# Side-chain swaps in a minibinder against a DUF1488 domain

The binder covers one face of a helix, together with the neighbouring N-terminal strand, on a DUF1488 domain-containing protein from Rhodobacterales. The 91-residue minibinder meets this surface with two helices and the loop between them.

Target sequence: MDIRGRDPETECYRVTLTVDGRTVTALVPERLAADTRLIGSRPSHQEAYVWMAEKQDKIEAAITQLARGTRRPRAPYDQIVLIEER

Starting binder: HRVMSEPAFLKEAAREVSEFIDIVASRQASGASKLSDAQILKLGRSFVRFLVDEYAAAAGLSDAEAERLLERLWAIEKPEVQRRLGIPANQ

A model of the two together, with the target as the first chain:
């Protein structure tokens, strides 16, 4: 899984993964990395990057499920969406 | 319009990387994170690339200029990440 920067229009991080020999691009909402101890706070870029690394296996599993169409990811990873690469 | 100079960017980037290191250290100390040394270094490089790409877009750098800046910044910051997080320098 490679983190490809932030998409400001959707407030998501762009993430790429190879699934079955194909590069898949997903949007991972930044709010999923929010620290719930600070109600209404937005995660810093540093916090989001650390969170994505810590949850890499679950994020990759969700992207793989979406790419294969096998089943819907469980919350909160059901908010991840696949996008068509340019 | 007004774009941060490269020396000013490098100074700001060092501060942002220090904050990244603080977060990683805090998560490890609390037991919330089990990232390996290799995962931390890969992640650190990805974060530095993010900082460089943001600056490059604002400053109008070519892809080649941005890659050279990334190489330079990571060469500066990687030893600091390693030192502050106790990662051996030969990894």
């Amino acid at each position: 899984m490679d983190i490809r920067g932030r998409d400001p229009e959707t407030e998501c991080y762009r993430v790429t993964l190879t699934v079955d020999g194909r590069t898949v691009t997903a949007l991972v909402p930044e709010r999923l990395a929010a620290d719930t101890r600070l109600i209404g706070s937005r995660p810093s870029h540093q916090e989001a990057y650390v969170w994505m690394a810590e949850k890499q296996d679950k994020i990759e599993a969700a992207i793989t499920q979406l790419a294969r169409g096998t089943r819907r990811p469980r919350a909160p990873y059901d908010q991840i969406v696949l996008i068509e690469e340019r | 319009h007004r774009v941060m100079s490269e020396p000013a960017f490098l100074k700001e980037a060092a501060r942002e990387v220090s904050e990244f290191i603080d977060i990683v250290a805090s998560r490890q100390a609390s037991g919330a994170s089990k990232l390996s040394d290799a995962q931390i270094l890969k992640l650190g490089r990805s974060f530095v690339r993010f900082l460089v790409d943001e600056y490059a877009a604002a400053a109008g750098l070519s892809d080649a200029e941005a890659e050279r800046l990334l190489e330079r910044l990571w060469a500066i910051e990687k030893p600091e990440v390693q030192r502050r997080l106790g990662i051996p320098a030969n990894q």

All structures and binding effects here are model predictions, and experiments might show otherwise. Each trial makes several swaps in the baseline, the best binder so far, so no outcome belongs to one swap alone.

## Trial 1

Judged against the baseline, methionine in place of Phe20 (helix 1) and valine in place of Leu43 and Phe47 (helix 2) confer diminished predicted binding. Position 20 loses target Val50, position 43 loses Ala53, and position 47 loses His45 and Gln46. The smaller side chains probably underfill the interface.

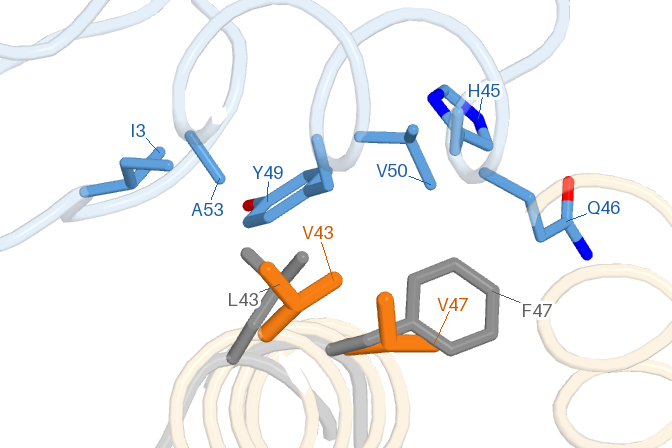
Valine in place of Leu43 and Phe47 near target Tyr49, with old side chains gray, new ones orange and target residues blue. Only one of the repeated predictions is pictured each time, with dashes for its possible hydrogen bonds; the text follows the consensus of the predictions, so the two can differ.

## Trial 2

Swapping in arginine for Glu16, tyrosine for Phe20 and isoleucine for Leu43 is expected to leave a weaker binder. Tyr20 preserves its packing, but Arg16, on helix 1, retains only the backbone hydrogen bond to target Gln46. Ile43, branched closer to its backbone than leucine, misses target Val50.

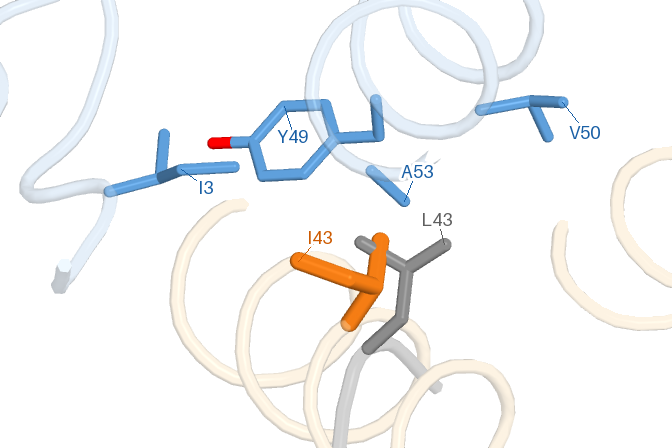
Isoleucine in place of Leu43, with target Tyr49, Val50 and Ala53.

## Trial 3

Modelling suggests that, with leucine in place of Glu16, asparagine in place of Glu19 and arginine in place of Ser46, the binder loses much affinity. No reliable complex emerges, so the cause is uncertain. Both helix 1 glutamates had contacted target Gln46, while helix 2's Ser46 had grazed target Tyr49, where arginine may not fit.

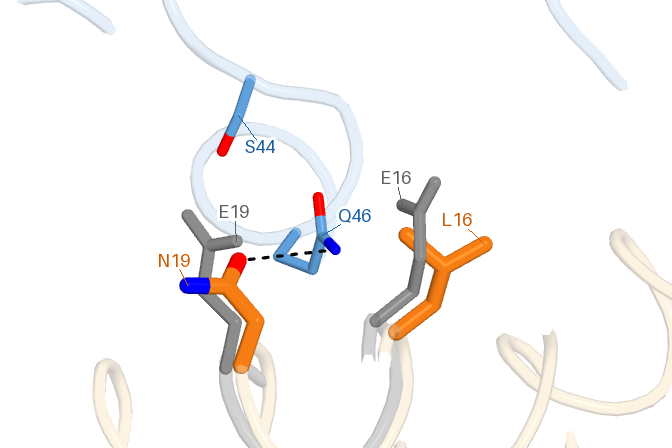
Leucine in place of Glu16 and asparagine in place of Glu19, with target Ser44 and Gln46.

## Trial 4

Leucine in place of Glu16, aspartate in place of the loop's Ser33 and asparagine in place of Ser46 confer greatly diminished predicted binding. Leucine's side chain cannot hydrogen-bond to target Gln46. Asp33 abandons target Glu54, plausibly through charge repulsion, and pairs with Lys55. Asn46 makes only glancing contact.

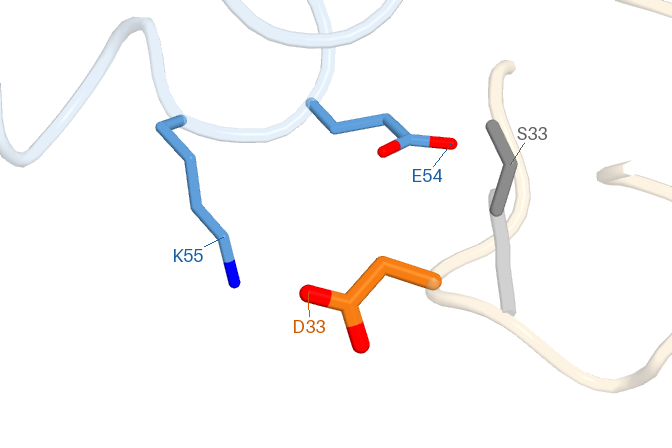
Aspartate in place of Ser33, with target Glu54 and Lys55.

## Trial 5

Swapping in lysine for Glu16 and Ile23, and glycine for the loop's Ala32, is expected to leave a weaker binder. Lys23, on helix 1, forms a salt bridge with target Glu47 but stops packing against Gln46, to which Lys16 keeps only a backbone hydrogen bond. The new charge pair apparently cannot offset these losses.

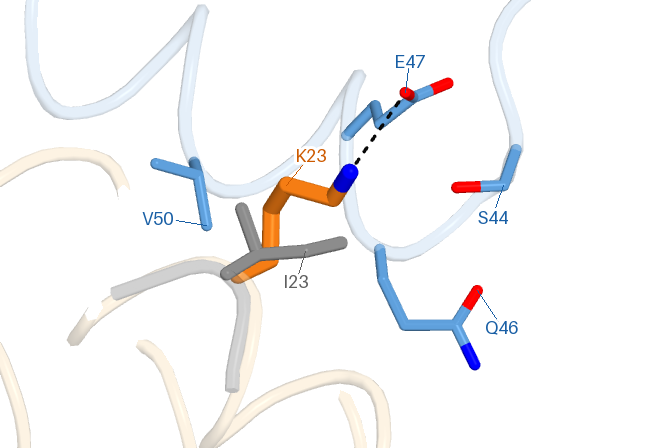
Lysine in place of Ile23, with target Gln46, Glu47 and Val50.

## Trial 6

With lysine in place of Ala32, tyrosine in place of Leu35 and threonine in place of Phe50, the binder loses much of its modelled affinity. Its placement becomes too uncertain to read contacts. Phe50, on helix 2, had covered target Gly5, His45 and Tyr49, probably too broad a patch for threonine.

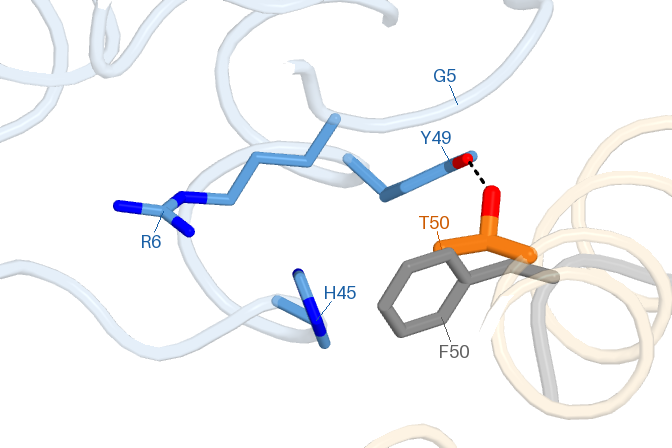
Threonine in place of Phe50, with target Gly5, His45 and Tyr49.

## Trial 7

Judged against the baseline, alanine in place of Leu43, leucine in place of Phe47 and valine in place of Phe50 confer greatly diminished predicted binding. Ala43 scarcely reaches the target, and neither Leu47 nor Val50 packs against target His45. Hydrophobic character without sufficient size seems inadequate along helix 2.

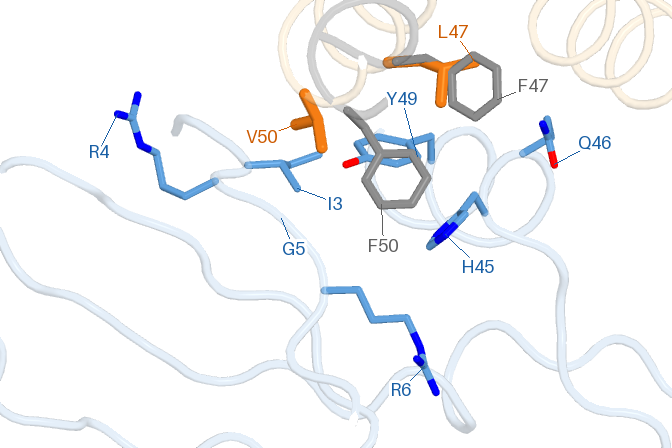
Leucine in place of Phe47 and valine in place of Phe50, with target His45, Gln46 and Tyr49.

## Trial 8

Swapping in tyrosine for Arg27 and Ser33, and lysine for Leu35, is expected to leave a much weaker binder. Both rings pack against target Val50 and Glu54, and Lys35 hydrogen-bonds to the backbone of target Ala53. However, Glu54 loses its salt bridge from helix 1 and its hydrogen bond from the loop, which packing may not replace.

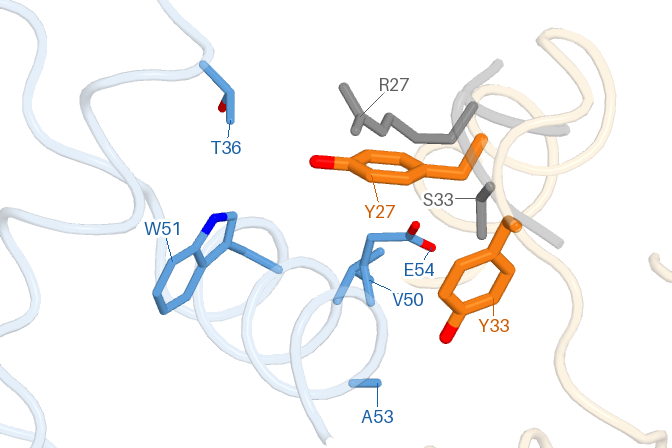
Tyrosine in place of Arg27 and Ser33, with target Val50, Ala53 and Glu54.

## Trial 9

Modelling suggests that, with proline in place of Ser33, serine in place of Leu43 and valine in place of Phe50, the binder loses much affinity. Pro33 has no hydroxyl for target Glu54. Ser43 trades nonpolar packing for a hydrogen bond to the backbone of target Tyr49, and the binder's Val50 again misses target His45.

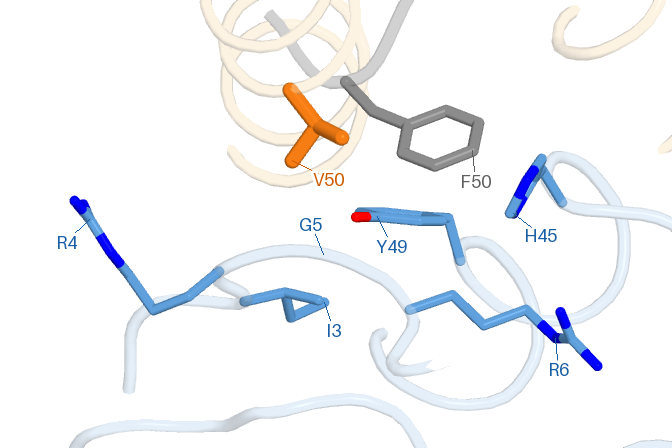
Valine in place of Phe50, with target Gly5, His45 and Tyr49.

## Trial 10

Leucine in place of Ile23, glycine in place of Ala25 and glutamine in place of Asp53 confer improved predicted binding. Leu23 keeps isoleucine's partners, and Gly25, also on helix 1, makes no lasting contact. Gln53, on helix 2, newly hydrogen-bonds to the backbone of target Arg4, as the binder's Lys42 does to that of target Met1. Engaging the strand region may explain the gain. This design becomes the baseline.

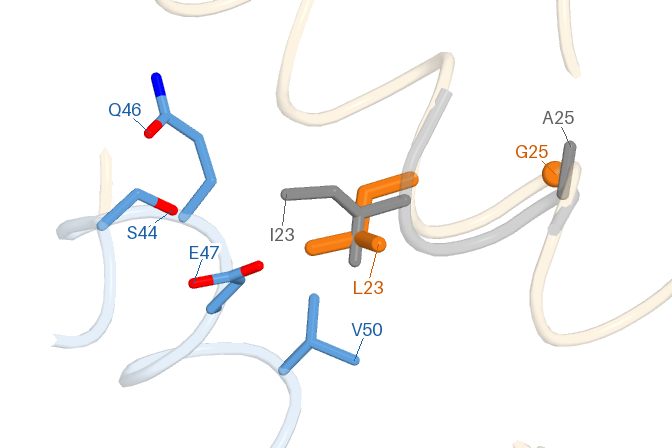
Leucine in place of Ile23 and glycine in place of Ala25, with target Gln46, Glu47 and Val50.

## Trial 11

Swapping in glutamate for Arg27, aspartate for Phe47 and glutamine for Arg49 is expected to leave a much weaker binder. No dependable pose results. Gln49 removes a positive charge near target Arg4, but Glu27 would likely repel target Glu54, and Asp47 would bury a charge where a ring had packed.

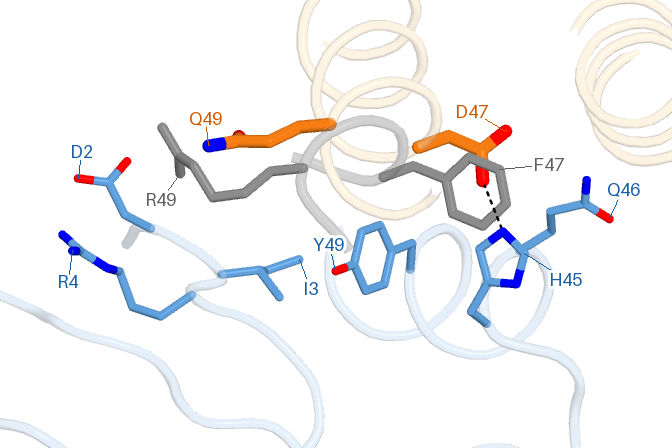
Aspartate in place of Phe47 and glutamine in place of Arg49, with target Arg4, His45 and Tyr49.

## Trial 12

With glutamine in place of Glu16, tyrosine in place of Ser33 and phenylalanine in place of Leu43, the binder roughly retains its modelled affinity. Gln16 keeps only the backbone bond to target Gln46, and Tyr33 hydrogen-bonds to target Lys55 instead of Glu54. Phe43 leaves target Tyr49 and Val50 for Met1, Ile3, Met52 and Gln56, so gains may balance losses. The baseline stands.

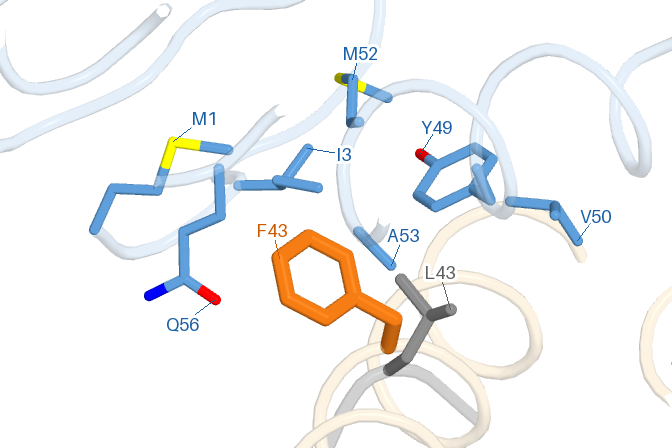
Phenylalanine in place of Leu43, with target Met1, Ile3, Met52 and Gln56.

## Trial 13

Leucine in place of Gln39, tyrosine in place of Lys42 and methionine in place of Gln53, all on helix 2, confer greatly diminished predicted binding. Leu39 stays marginal, and Tyr42 hydrogen-bonds to target Met1 and Asp2. Met53, lacking an amide, loses the bond to target Arg4, and the binder's Phe50 leaves target Arg6, suggesting a looser hold on the strand.

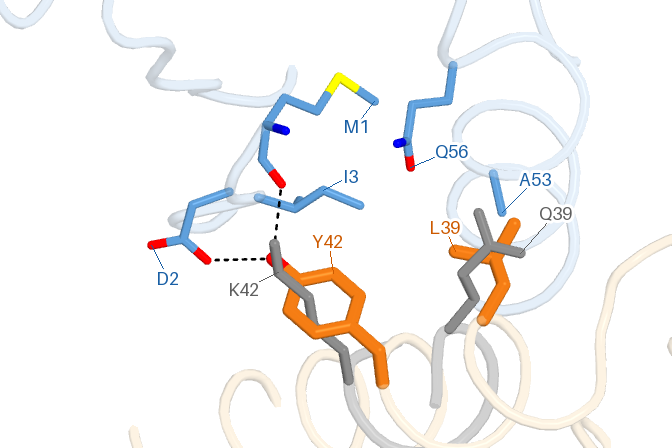
Leucine in place of Gln39 and tyrosine in place of Lys42, with target Met1, Asp2 and Gln56.

## Trial 14

Swapping in threonine for Leu35, leucine for Ser46 and tryptophan for Phe50 is expected to leave a much weaker binder. Thr35 loses target Ala53, Leu46 shifts from target Tyr49 to Ile3, and Trp50 retains only target His45. Hydrogen bonds to target Met1 and Arg4 disappear, perhaps because the added bulk displaces helix 2.

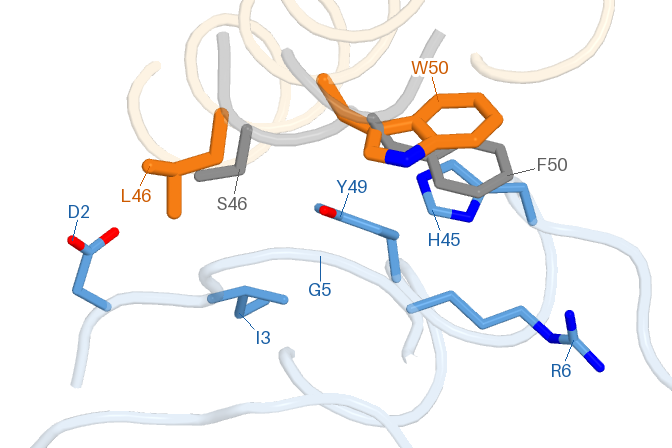
Leucine in place of Ser46 and tryptophan in place of Phe50, with target Ile3, His45 and Tyr49.

## Trial 15

Modelling suggests that, with tyrosine in place of Glu19, aspartate in place of Lys42 and tyrosine in place of Phe47, the binder loses much affinity. Tyr47 keeps its packing and gains a hydrogen bond to target Gln46, while Tyr19 loses one. Asp42 releases target Met1, possibly repelled by neighbouring Asp2, and the binder's Gln53 releases target Arg4.

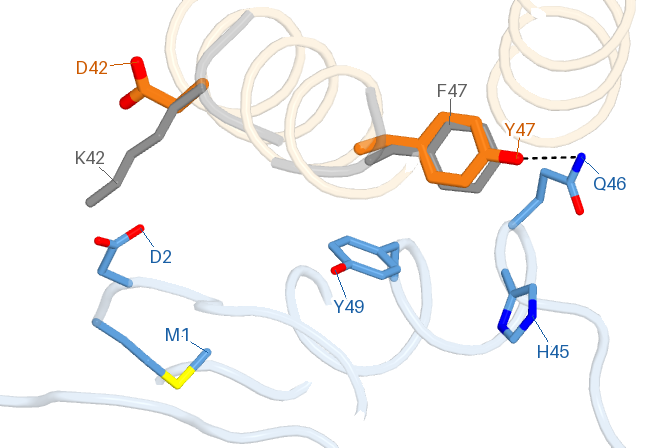
Aspartate in place of Lys42 and tyrosine in place of Phe47, with target Met1, Asp2 and Gln46.

## Trial 16

Judged against the baseline, threonine in place of Glu19, lysine in place of Leu23 and tyrosine in place of Ser33 confer diminished predicted binding. Thr19 and Tyr33 lose hydrogen bonds to target Gln46 and Glu54, respectively. Lys23 again pairs with target Glu47, but binder positions 20, 23 and 43 all leave target Val50, which Tyr33 may only partly cover.

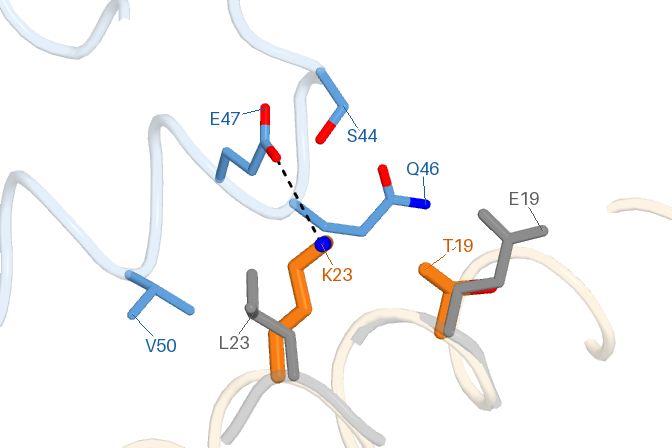
Threonine in place of Glu19 and lysine in place of Leu23, with target Gln46, Glu47 and Val50.

## Trial 17

Swapping in phenylalanine for Leu35, alanine for Ser46 and arginine for Ala57 is expected to leave a stronger binder. The loop's Phe35 spreads from target Ala53 onto Val50 and Glu54. Ala46 stays against target Tyr49, and Arg57, on helix 2, reaches target Pro8. Broader packing at both ends of the site plausibly helps. This design becomes the baseline.

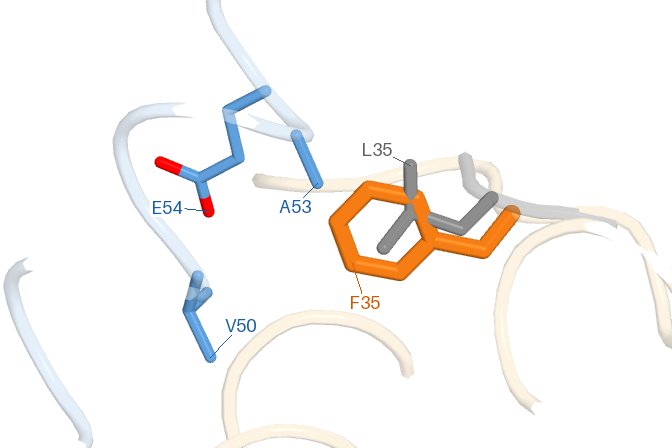
Phenylalanine in place of Leu35, with target Val50, Ala53 and Glu54.

## Trial 18

With lysine in place of Arg27, glutamine in place of Leu43 and tyrosine in place of Phe47, the binder roughly retains its modelled affinity. Lys27 preserves the salt bridge to target Glu54. Gln43 and Tyr47 add hydrogen bonds to target Tyr49's backbone and Gln46, perhaps offsetting the packing that positions 35 and 43 lose on target Val50. The baseline stands.

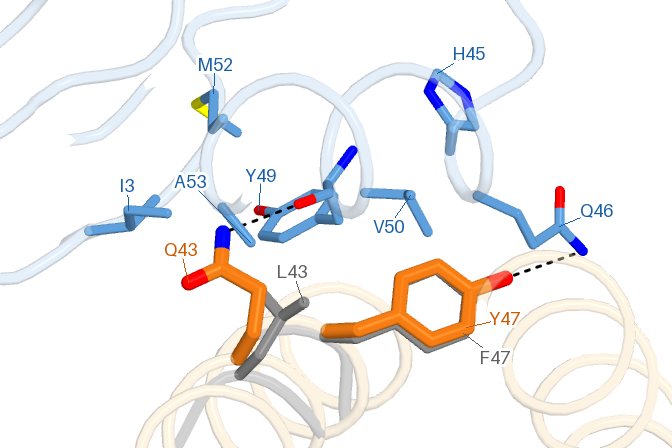
Glutamine in place of Leu43 and tyrosine in place of Phe47, with target Gln46, Tyr49 and Val50.

## Trial 19

Asparagine in place of Leu23 and Gln53, with aspartate in place of Phe50, confers greatly diminished predicted binding. Asn23 retains only target Val50, and Asn53 appears too short to reach target Arg4. Asp50 hydrogen-bonds to target His45 and Tyr49, probably a poor return for burying a charge and removing a ring.

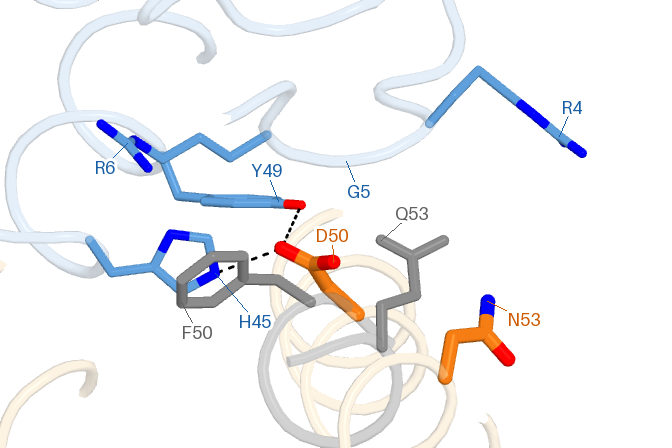
Aspartate in place of Phe50 and asparagine in place of Gln53, with target Arg4, His45 and Tyr49.

## What the predictions favor

The best design comes from trial 17 and is predicted to bind far better than the start, with a confidently modelled interface. It carries Leu23, Gly25 and Gln53 from trial 10, plus Phe35, Ala46 and Arg57.

Final binder: HRVMSEPAFLKEAAREVSEFIDLVGSRQASGASKFSDAQILKLGRAFVRFLVQEYARAAGLSDAEAERLLERLWAIEKPEVQRRLGIPANQ

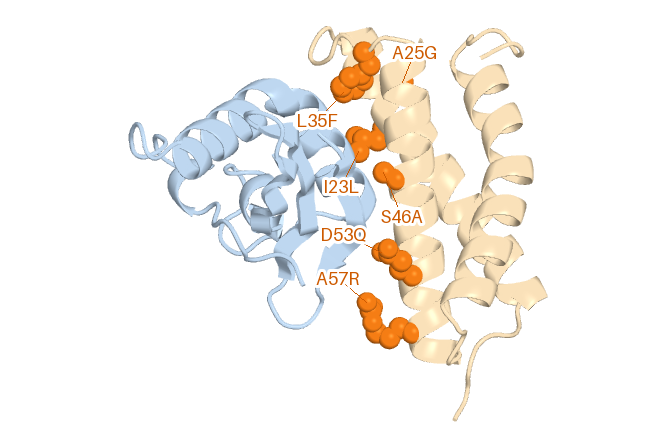
The final complex, with the target pale blue, the binder pale orange and side chains that differ from the start as orange spheres.

The predictions favor nonpolar cover over target His45, Tyr49, Val50 and Ala53, supplied by binder Phe20, Leu23, Phe35, Leu43, Phe47 and Phe50, with a small residue at 46. Every trial replacing Phe50 fares far worse, although always alongside other swaps. In some combinations, position 47 tolerates tyrosine and position 43 tolerates phenylalanine or glutamine.

Around this core, they favor binder Glu16 and Glu19 beside target Gln46, and a positive residue at 27 with Ser33 facing target Glu54. Along the target's N-terminal segment, binder Lys42 engages Met1 and Asp2, Gln53 bonds to the Arg4 backbone, and Arg57 rests on Pro8.

They disfavor shrinking the core side chains, bulk at 46, lysine at 23, acids at 47 or 50, and negative charges facing target Asp2 or Glu54.